User: Here are the two sequences.

Target, an ArsR-type helix-turn-helix protein from Bacillota: MLEGVKIEALSRLFKVFGEPTRIKILWALNVHELCVLDICEVLDMTKSAVSHQLSTLKEAKLVKSRREGKEVYYSLDDEHVKEIFETGIVHVSHRCREGEKE

Starting nanobody: QVQLQESGGGLVQAGGSLRLSCAASGSDIYIILADWDRQAPGKQRELVATISYRGITNYADSVKGRFTISRDNAKNTVYLQMNSLKPEDTAVYYCNAHILDRGGGINEYWGQGTQVTVSS

Structure prediction before any mutation:
Amino acid sequence: MLEGVKIEALSRLFKVFGEPTRIKILWALNVHELCVLDICEVLDMTKSAVSHQLSTLKEAKLVKSRREGKEVYYSLDDEHVKEIFETGIVHVSHRCREGEKE
Amino acid sequence: QVQLQESGGGLVQAGGSLRLSCAASGSDIYIILADWDRQAPGKQRELVATISYRGITNYADSVKGRFTISRDNAKNTVYLQMNSLKPEDTAVYYCNAHILDRGGGINEYWGQGTQVTVSS
Repeated sequence: MLEGVKIEALSRLFKVFGEPTRIKILWALNVHELCVLDICEVLDMTKSAVSHQLSTLKEAKLVKSRREGKEVYYSLDDEHVKEIFETGIVHVSHRCREGEKE
Repeated sequence: QVQLQESGGGLVQAGGSLRLSCAASGSDIYIILADWDRQAPGKQRELVATISYRGITNYADSVKGRFTISRDNAKNTVYLQMNSLKPEDTAVYYCNAHILDRGGGINEYWGQGTQVTVSS
């Protein structure tokens, strides 16, 4: 069924989103296109680990890449991914403030 | 090192307006999430408004329709426009920001606060 395929795709998207390291990468890419070395520096990760995470994110269509000379640059895949991420962060900010008191 | 500096507080009569600013110092930084909080004497700190890097906002019910959060990414500055002020808005206002610093990662910062006093 066409609807079942969309449900599975949406579920897969959020499962990929739901990993803290990948969230940090997405947050960095939300503000600026970055190459692998930039991401390594920002997040204090190895090149191998970052490349693996970016491959997973790209396969899930959360990030895209472009080549410029010898460098490969990553960014969030499209405006919908940016909106999903931004809405989520704003949503949890209110809850985190309330949760701090518990 | 990154620091947040609030400004724009002061004394204003009820019904008046103030605009708060929160400027992040530093080069090659990005404010990826910003909040304005407030704390009145004897009360708990309250989240007032939130703005994402791309401008998605949220407001406390007590200020909806009266306050507007905005940002200028070129200046690394976040604003809180406060209109139709009430004595109940009297508080110290704090900015909070998550900032991406290329050399230092993603970290959370708080300003020192700016006093807003609304006289009746």

Where do they meet?

Expert: The site is mostly helical, spanning target Trp27 to Leu43 and Lys82 to Arg97. Nanobody CDR1 and CDR3 cover target Trp27 and Val31, CDR2 lies along target Glu86 and Val90, and nanobody Asp35 and Asp37 pair with target Arg97. Numbering is sequential along each chain, not an antibody scheme. All structures and binding changes here are computed predictions, with no lab measurement behind them.

User: Each mutant is compared with the parent, the best nanobody so far. What does p.Arg54His do in CDR2?

Expert: It gives a predicted gain and becomes the parent. Arginine puts positive charge near target Lys82. Histidine, usually neutral, probably relieves that repulsion while keeping hydrogen bonds to target Glu86 and the Asn30 backbone.

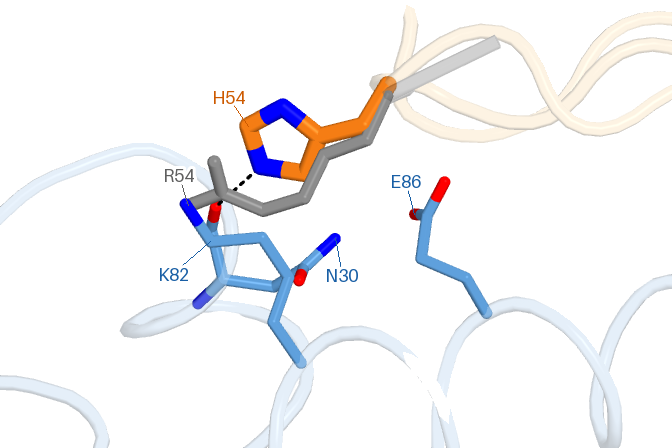
Edit p.Arg54His beside target Asn30, Lys82 and Glu86, with the old side chain gray, the new one orange and target residues blue. Throughout, dashed lines are the polar contacts of just the one model drawn; the discussion ignores those that don't recur across predictions.

User: And p.Tyr30Ala in CDR1?

Expert: It is predicted to be tolerated, without displacing the parent. Tyrosine rests on target Val31 and hydrogen-bonds to His32, whereas alanine only grazes Val31. The ring's contacts seem dispensable.

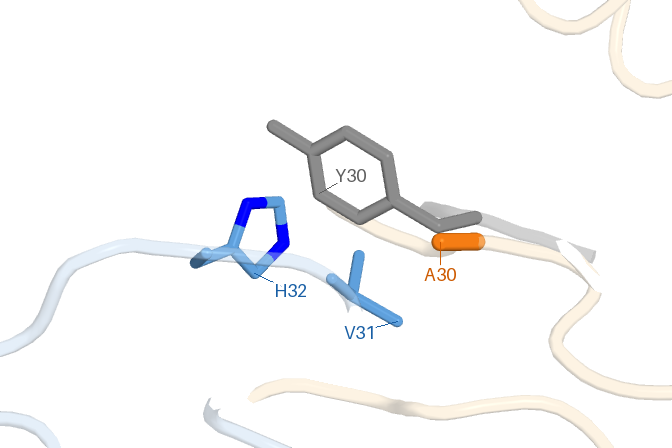
Edit p.Tyr30Ala with target Val31 and His32.

User: What about p.Leu33Tyr in CDR1 with p.Tyr59Ile in CDR2?

Expert: The pair comes out far behind in the prediction. Tyr33 keeps leucine's contacts with target Trp27 and Ile89 and reaches Ser93, so it may be too bulky. Position 59 has no lasting target contact either way, but could matter to the fold.

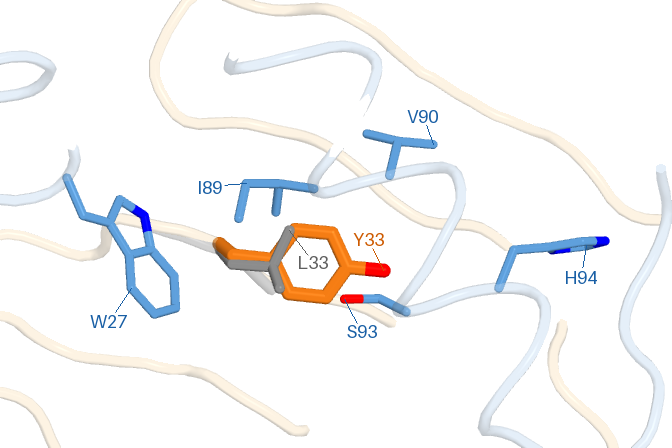
Edit p.Leu33Tyr among target Trp27, Ile89, Val90, Ser93 and His94.

User: How does p.Ile56Pro fare?

Expert: It brings a large predicted loss. Isoleucine lies against target Glu86 and Val90, which proline scarcely reaches. Proline may also distort CDR2.

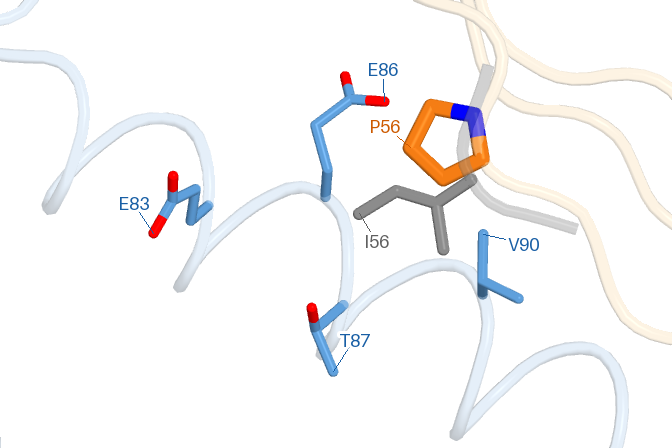
Edit p.Ile56Pro near target Glu83, Glu86, Thr87 and Val90.

User: And p.His54Leu?

Expert: That is predicted to be severely damaging. Leucine still touches target Lys82 and Glu86 but loses the hydrogen bond to the Asn30 backbone. A greasy side chain probably suits these polar neighbors poorly.

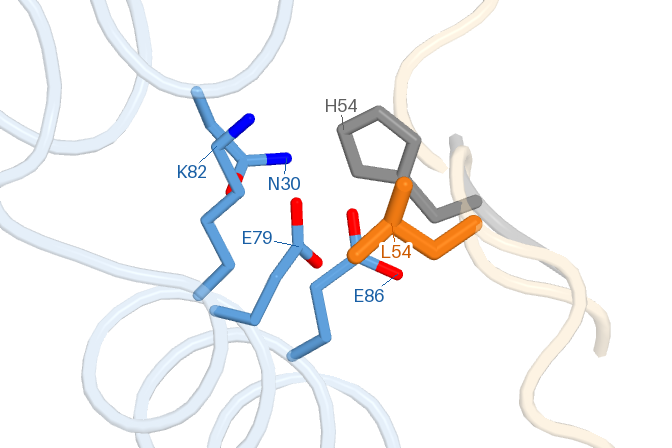
Edit p.His54Leu with target Asn30, Glu79, Lys82 and Glu86.

User: What happens with p.Thr50Asp in CDR2?

Expert: The mutant falls far behind in the prediction. Threonine sits against target Val90, while aspartate only brushes Val90, Ser93 and His94. Losing that packing and placing a charge beside valine are likely costs.

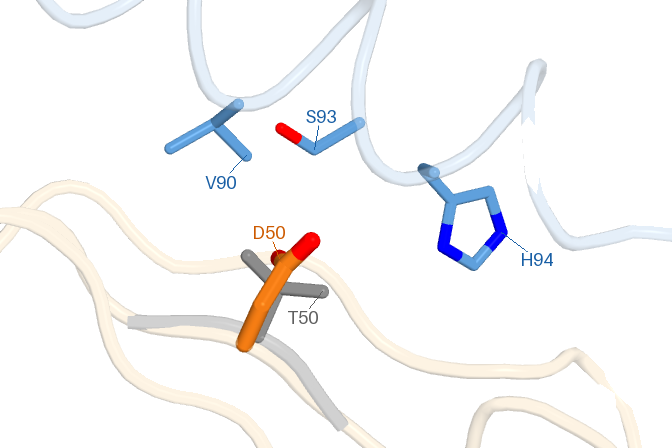
Edit p.Thr50Asp facing target Val90, Ser93 and His94.

User: How about p.Tyr30Thr?

Expert: The prediction is essentially unchanged, so the parent stays. Threonine keeps contact with target Val31 but gives up His32, again suggesting that tyrosine is optional.

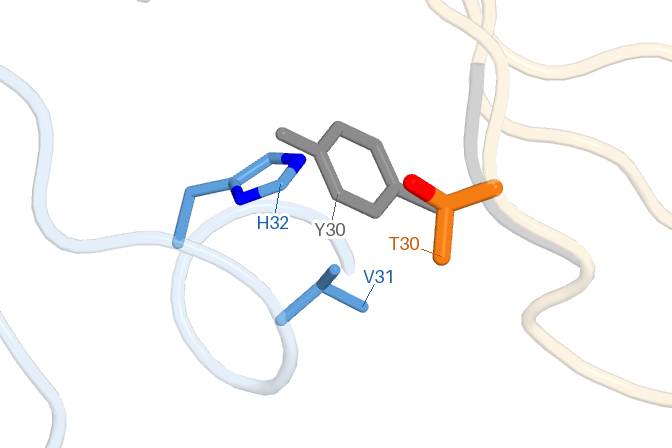
Edit p.Tyr30Thr beside target Val31 and His32.

User: What of p.Asp35Phe in CDR1 with p.Leu100Ile in CDR3?

Expert: Together they give a predicted loss. Phe35 touches target Ser93 and Arg97 but cannot make aspartate's salt bridge to Arg97. Ile100 keeps target Ala28 and trades Val31 for Val42. The missing bridge is a plausible cause, though neither edit is tested alone.

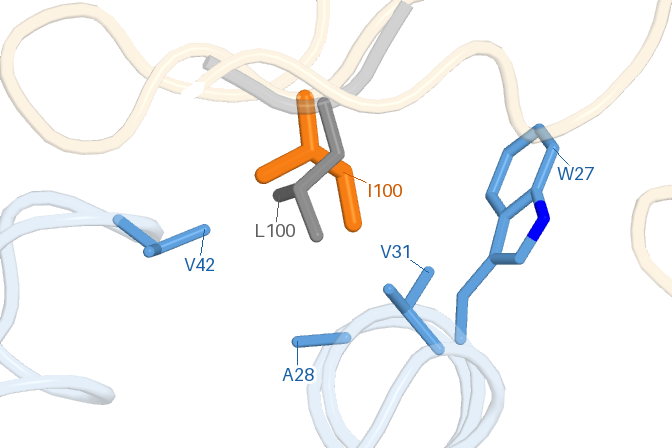
Edit p.Leu100Ile among target Trp27, Ala28, Val31 and Val42.

User: And p.Leu33Ile?

Expert: It comes out behind in the prediction. Leucine spans target Trp27 and Ile89, while isoleucine leaves Trp27 and gains Val90. Both are hydrophobic, so the shape of the branching probably matters.

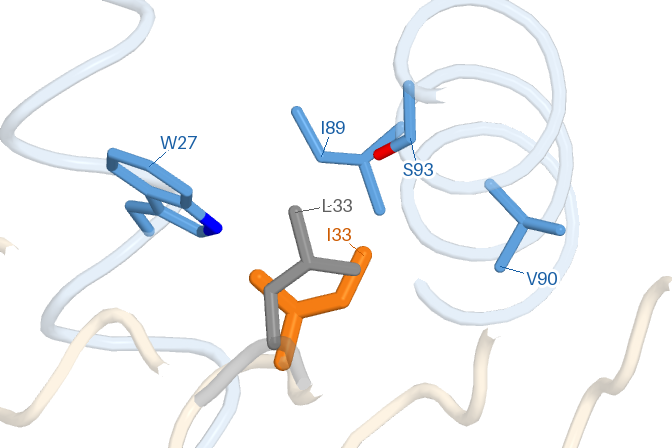
Edit p.Leu33Ile with target Trp27, Ile89, Val90 and Ser93.

User: What do p.Thr50Pro and p.Tyr53Val do in CDR2?

Expert: They are predicted to be heavily damaging. Pro50 still meets target Val90, but Val53 moves from target Val31 to Asn30 and loses its backbone hydrogen bond to Glu86. Nanobody His54 also changes partners, suggesting a rearranged loop that either edit could cause.

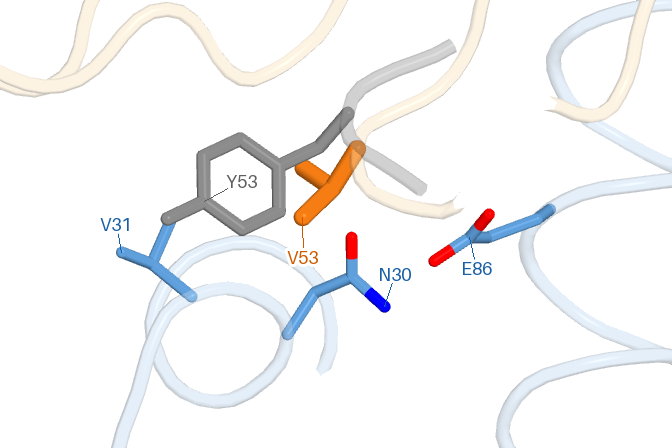
Edit p.Tyr53Val near target Asn30, Val31 and Glu86.

User: How about p.Tyr30Lys with p.Asn58Arg?

Expert: The result is a predicted loss. Lys30 keeps tyrosine's packing but drops the hydrogen bond to target His32. In CDR2, Arg58 trades a hydrogen bond to target His94 for one to His91, and lies against Val90 and His94. These contacts do not clearly explain the loss.

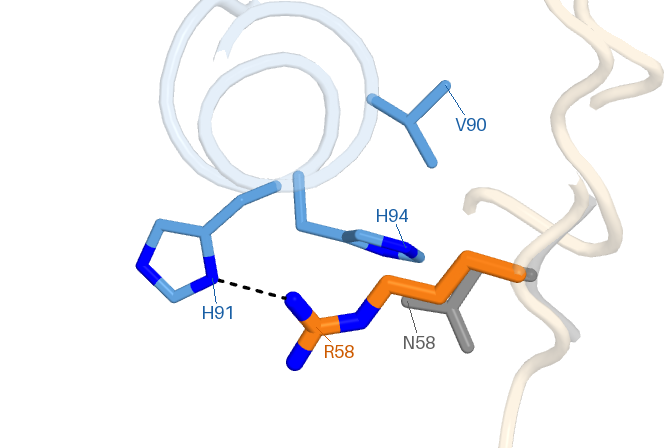
Edit p.Asn58Arg beside target Val90, His91 and His94.

User: And p.Ile32Gln in CDR1 with p.His54Arg?

Expert: They come out level in the prediction, and the parent is retained. Gln32 keeps isoleucine's contact with target Trp27, hydrogen-bonds to its backbone and reaches Val31. Arg54 forms a salt bridge with target Glu86 but again approaches Lys82. Gains and costs may cancel.

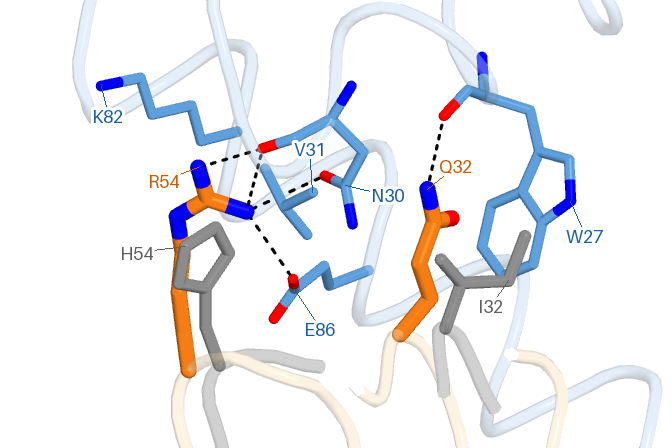
Edits p.His54Arg and p.Ile32Gln with target Trp27, Asn30, Val31, Lys82 and Glu86.

User: What about p.Ile32Met with p.Asn58Gly?

Expert: This pair is predicted to be advantageous, and both edits enter the parent. Flexible methionine covers target Val31 as well as Trp27. Gly58 hydrogen-bonds to target His94 through its backbone, and nanobody Thr50 gains a bond to the same histidine. Both patches may fit more closely, but the credit cannot be divided.

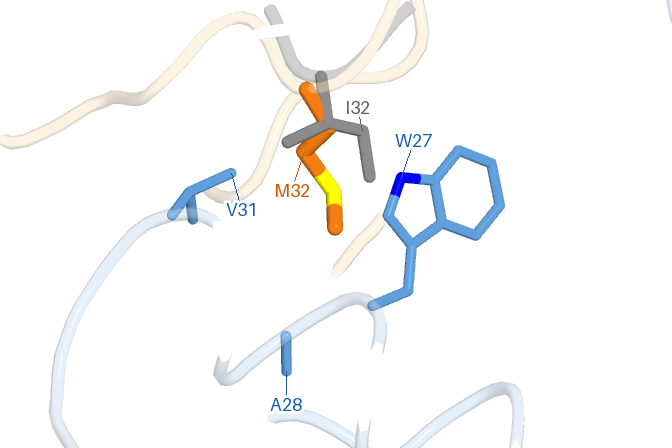
Edit p.Ile32Met against target Trp27, Ala28 and Val31.

User: How do p.Asp35Gly and p.Ser52Ile fare?

Expert: A large predicted loss follows. Gly35 gives up the salt bridge to target Arg97. Ile52 adds contact with target Ile89 and Val90 but loses serine's hydrogen bond to Glu86. Nanobody Thr50, Tyr53 and Gly58 lose hydrogen bonds too, so the extra bulk may displace CDR2, though either edit could contribute.

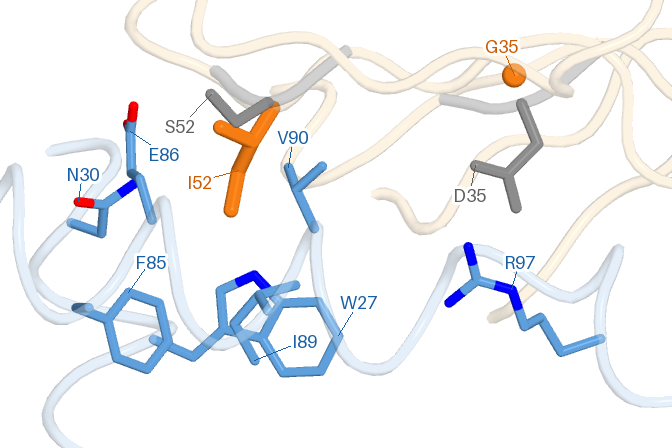
Edits p.Ser52Ile and p.Asp35Gly with target Trp27, Asn30, Phe85, Glu86, Ile89, Val90 and Arg97.

User: And p.Arg102Leu in CDR3?

Expert: It comes out ahead in the prediction and is carried forward. Arginine's salt bridge to target Asp38 gives way to leucine resting on target His32. Salt bridges exposed to water often contribute little, so nonpolar contact may be worth more here.

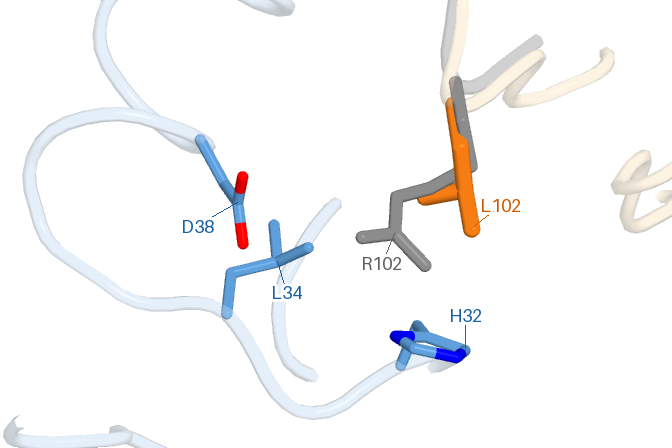
Edit p.Arg102Leu near target His32, Leu34 and Asp38.

User: What does p.Asn96Lys do in CDR3?

Expert: It is predicted to be neutral and is not kept. A hydrogen bond to target Arg97 is replaced by like charges close together. The contacts do not explain why that is tolerated.

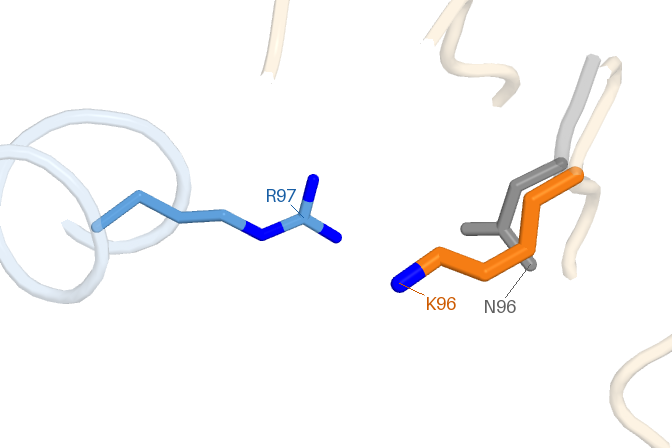
Edit p.Asn96Lys beside target Arg97.

User: And p.His54Gln?

Expert: There is no appreciable predicted change, so histidine stays. Glutamine keeps the backbone hydrogen bond to target Glu86 but loses contact with Asn30 and Lys82. Leucine also loses the Asn30 bond and fares far worse, so polarity seems to matter more than that bond.

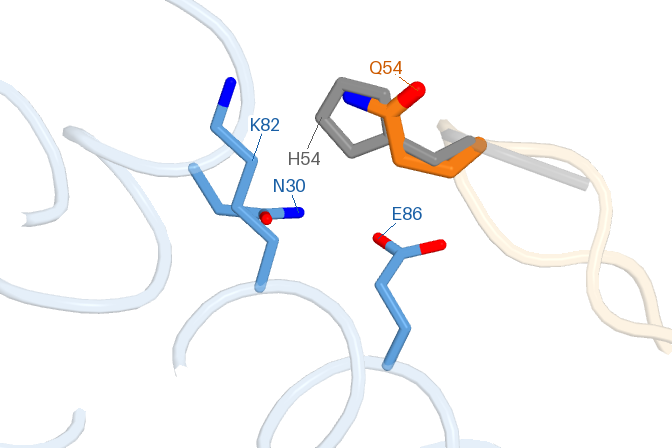
Edit p.His54Gln with target Asn30, Lys82 and Glu86.

User: Which design is best overall?

Expert: The one carrying p.Ile32Met, p.Arg54His, p.Asn58Gly and p.Arg102Leu. It comes out far ahead of the start in the prediction, with a confidently modelled interface.

Final nanobody: QVQLQESGGGLVQAGGSLRLSCAASGSDIYIMLADWDRQAPGKQRELVATISYHGITGYADSVKGRFTISRDNAKNTVYLQMNSLKPEDTAVYYCNAHILDLGGGINEYWGQGTQVTVSS

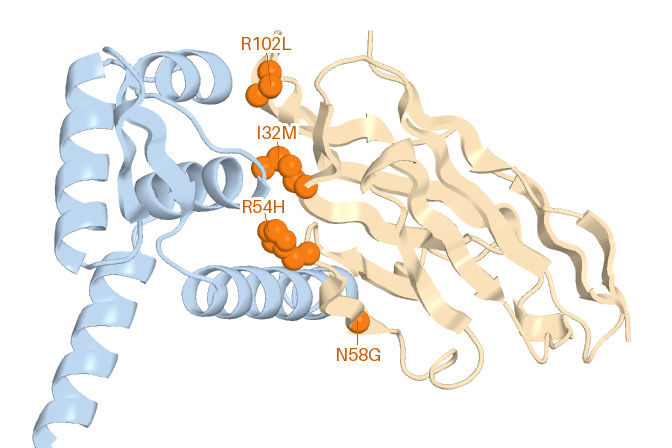
The final complex, with the target pale blue, the nanobody pale orange and side chains that differ from the start as orange spheres.

User: What does this target want from a binder?

Expert: The predictions favor well-fitted nonpolar side chains on its hydrophobic patches: nanobody Leu33 against target Trp27 and Ile89, Thr50 and Ile56 against target Val90, and Leu102 against target His32. Nanobody Met32, over target Trp27 and Val31, is favored together with Gly58 beside target His94.

Around target Lys82 and Glu86, they favor a polar, uncharged histidine or glutamine at nanobody position 54. Nanobody Ser52 and Tyr53, bonded to target Glu86, and Asp35, paired with target Arg97, look worth keeping, although they change only in double mutants. Nanobody positions 30 and 96 appear more forgiving.

The predictions argue against leucine at nanobody position 54, aspartate at 50, proline at 56 and isoleucine at 33, and, less certainly, against added bulk at 33 or 52.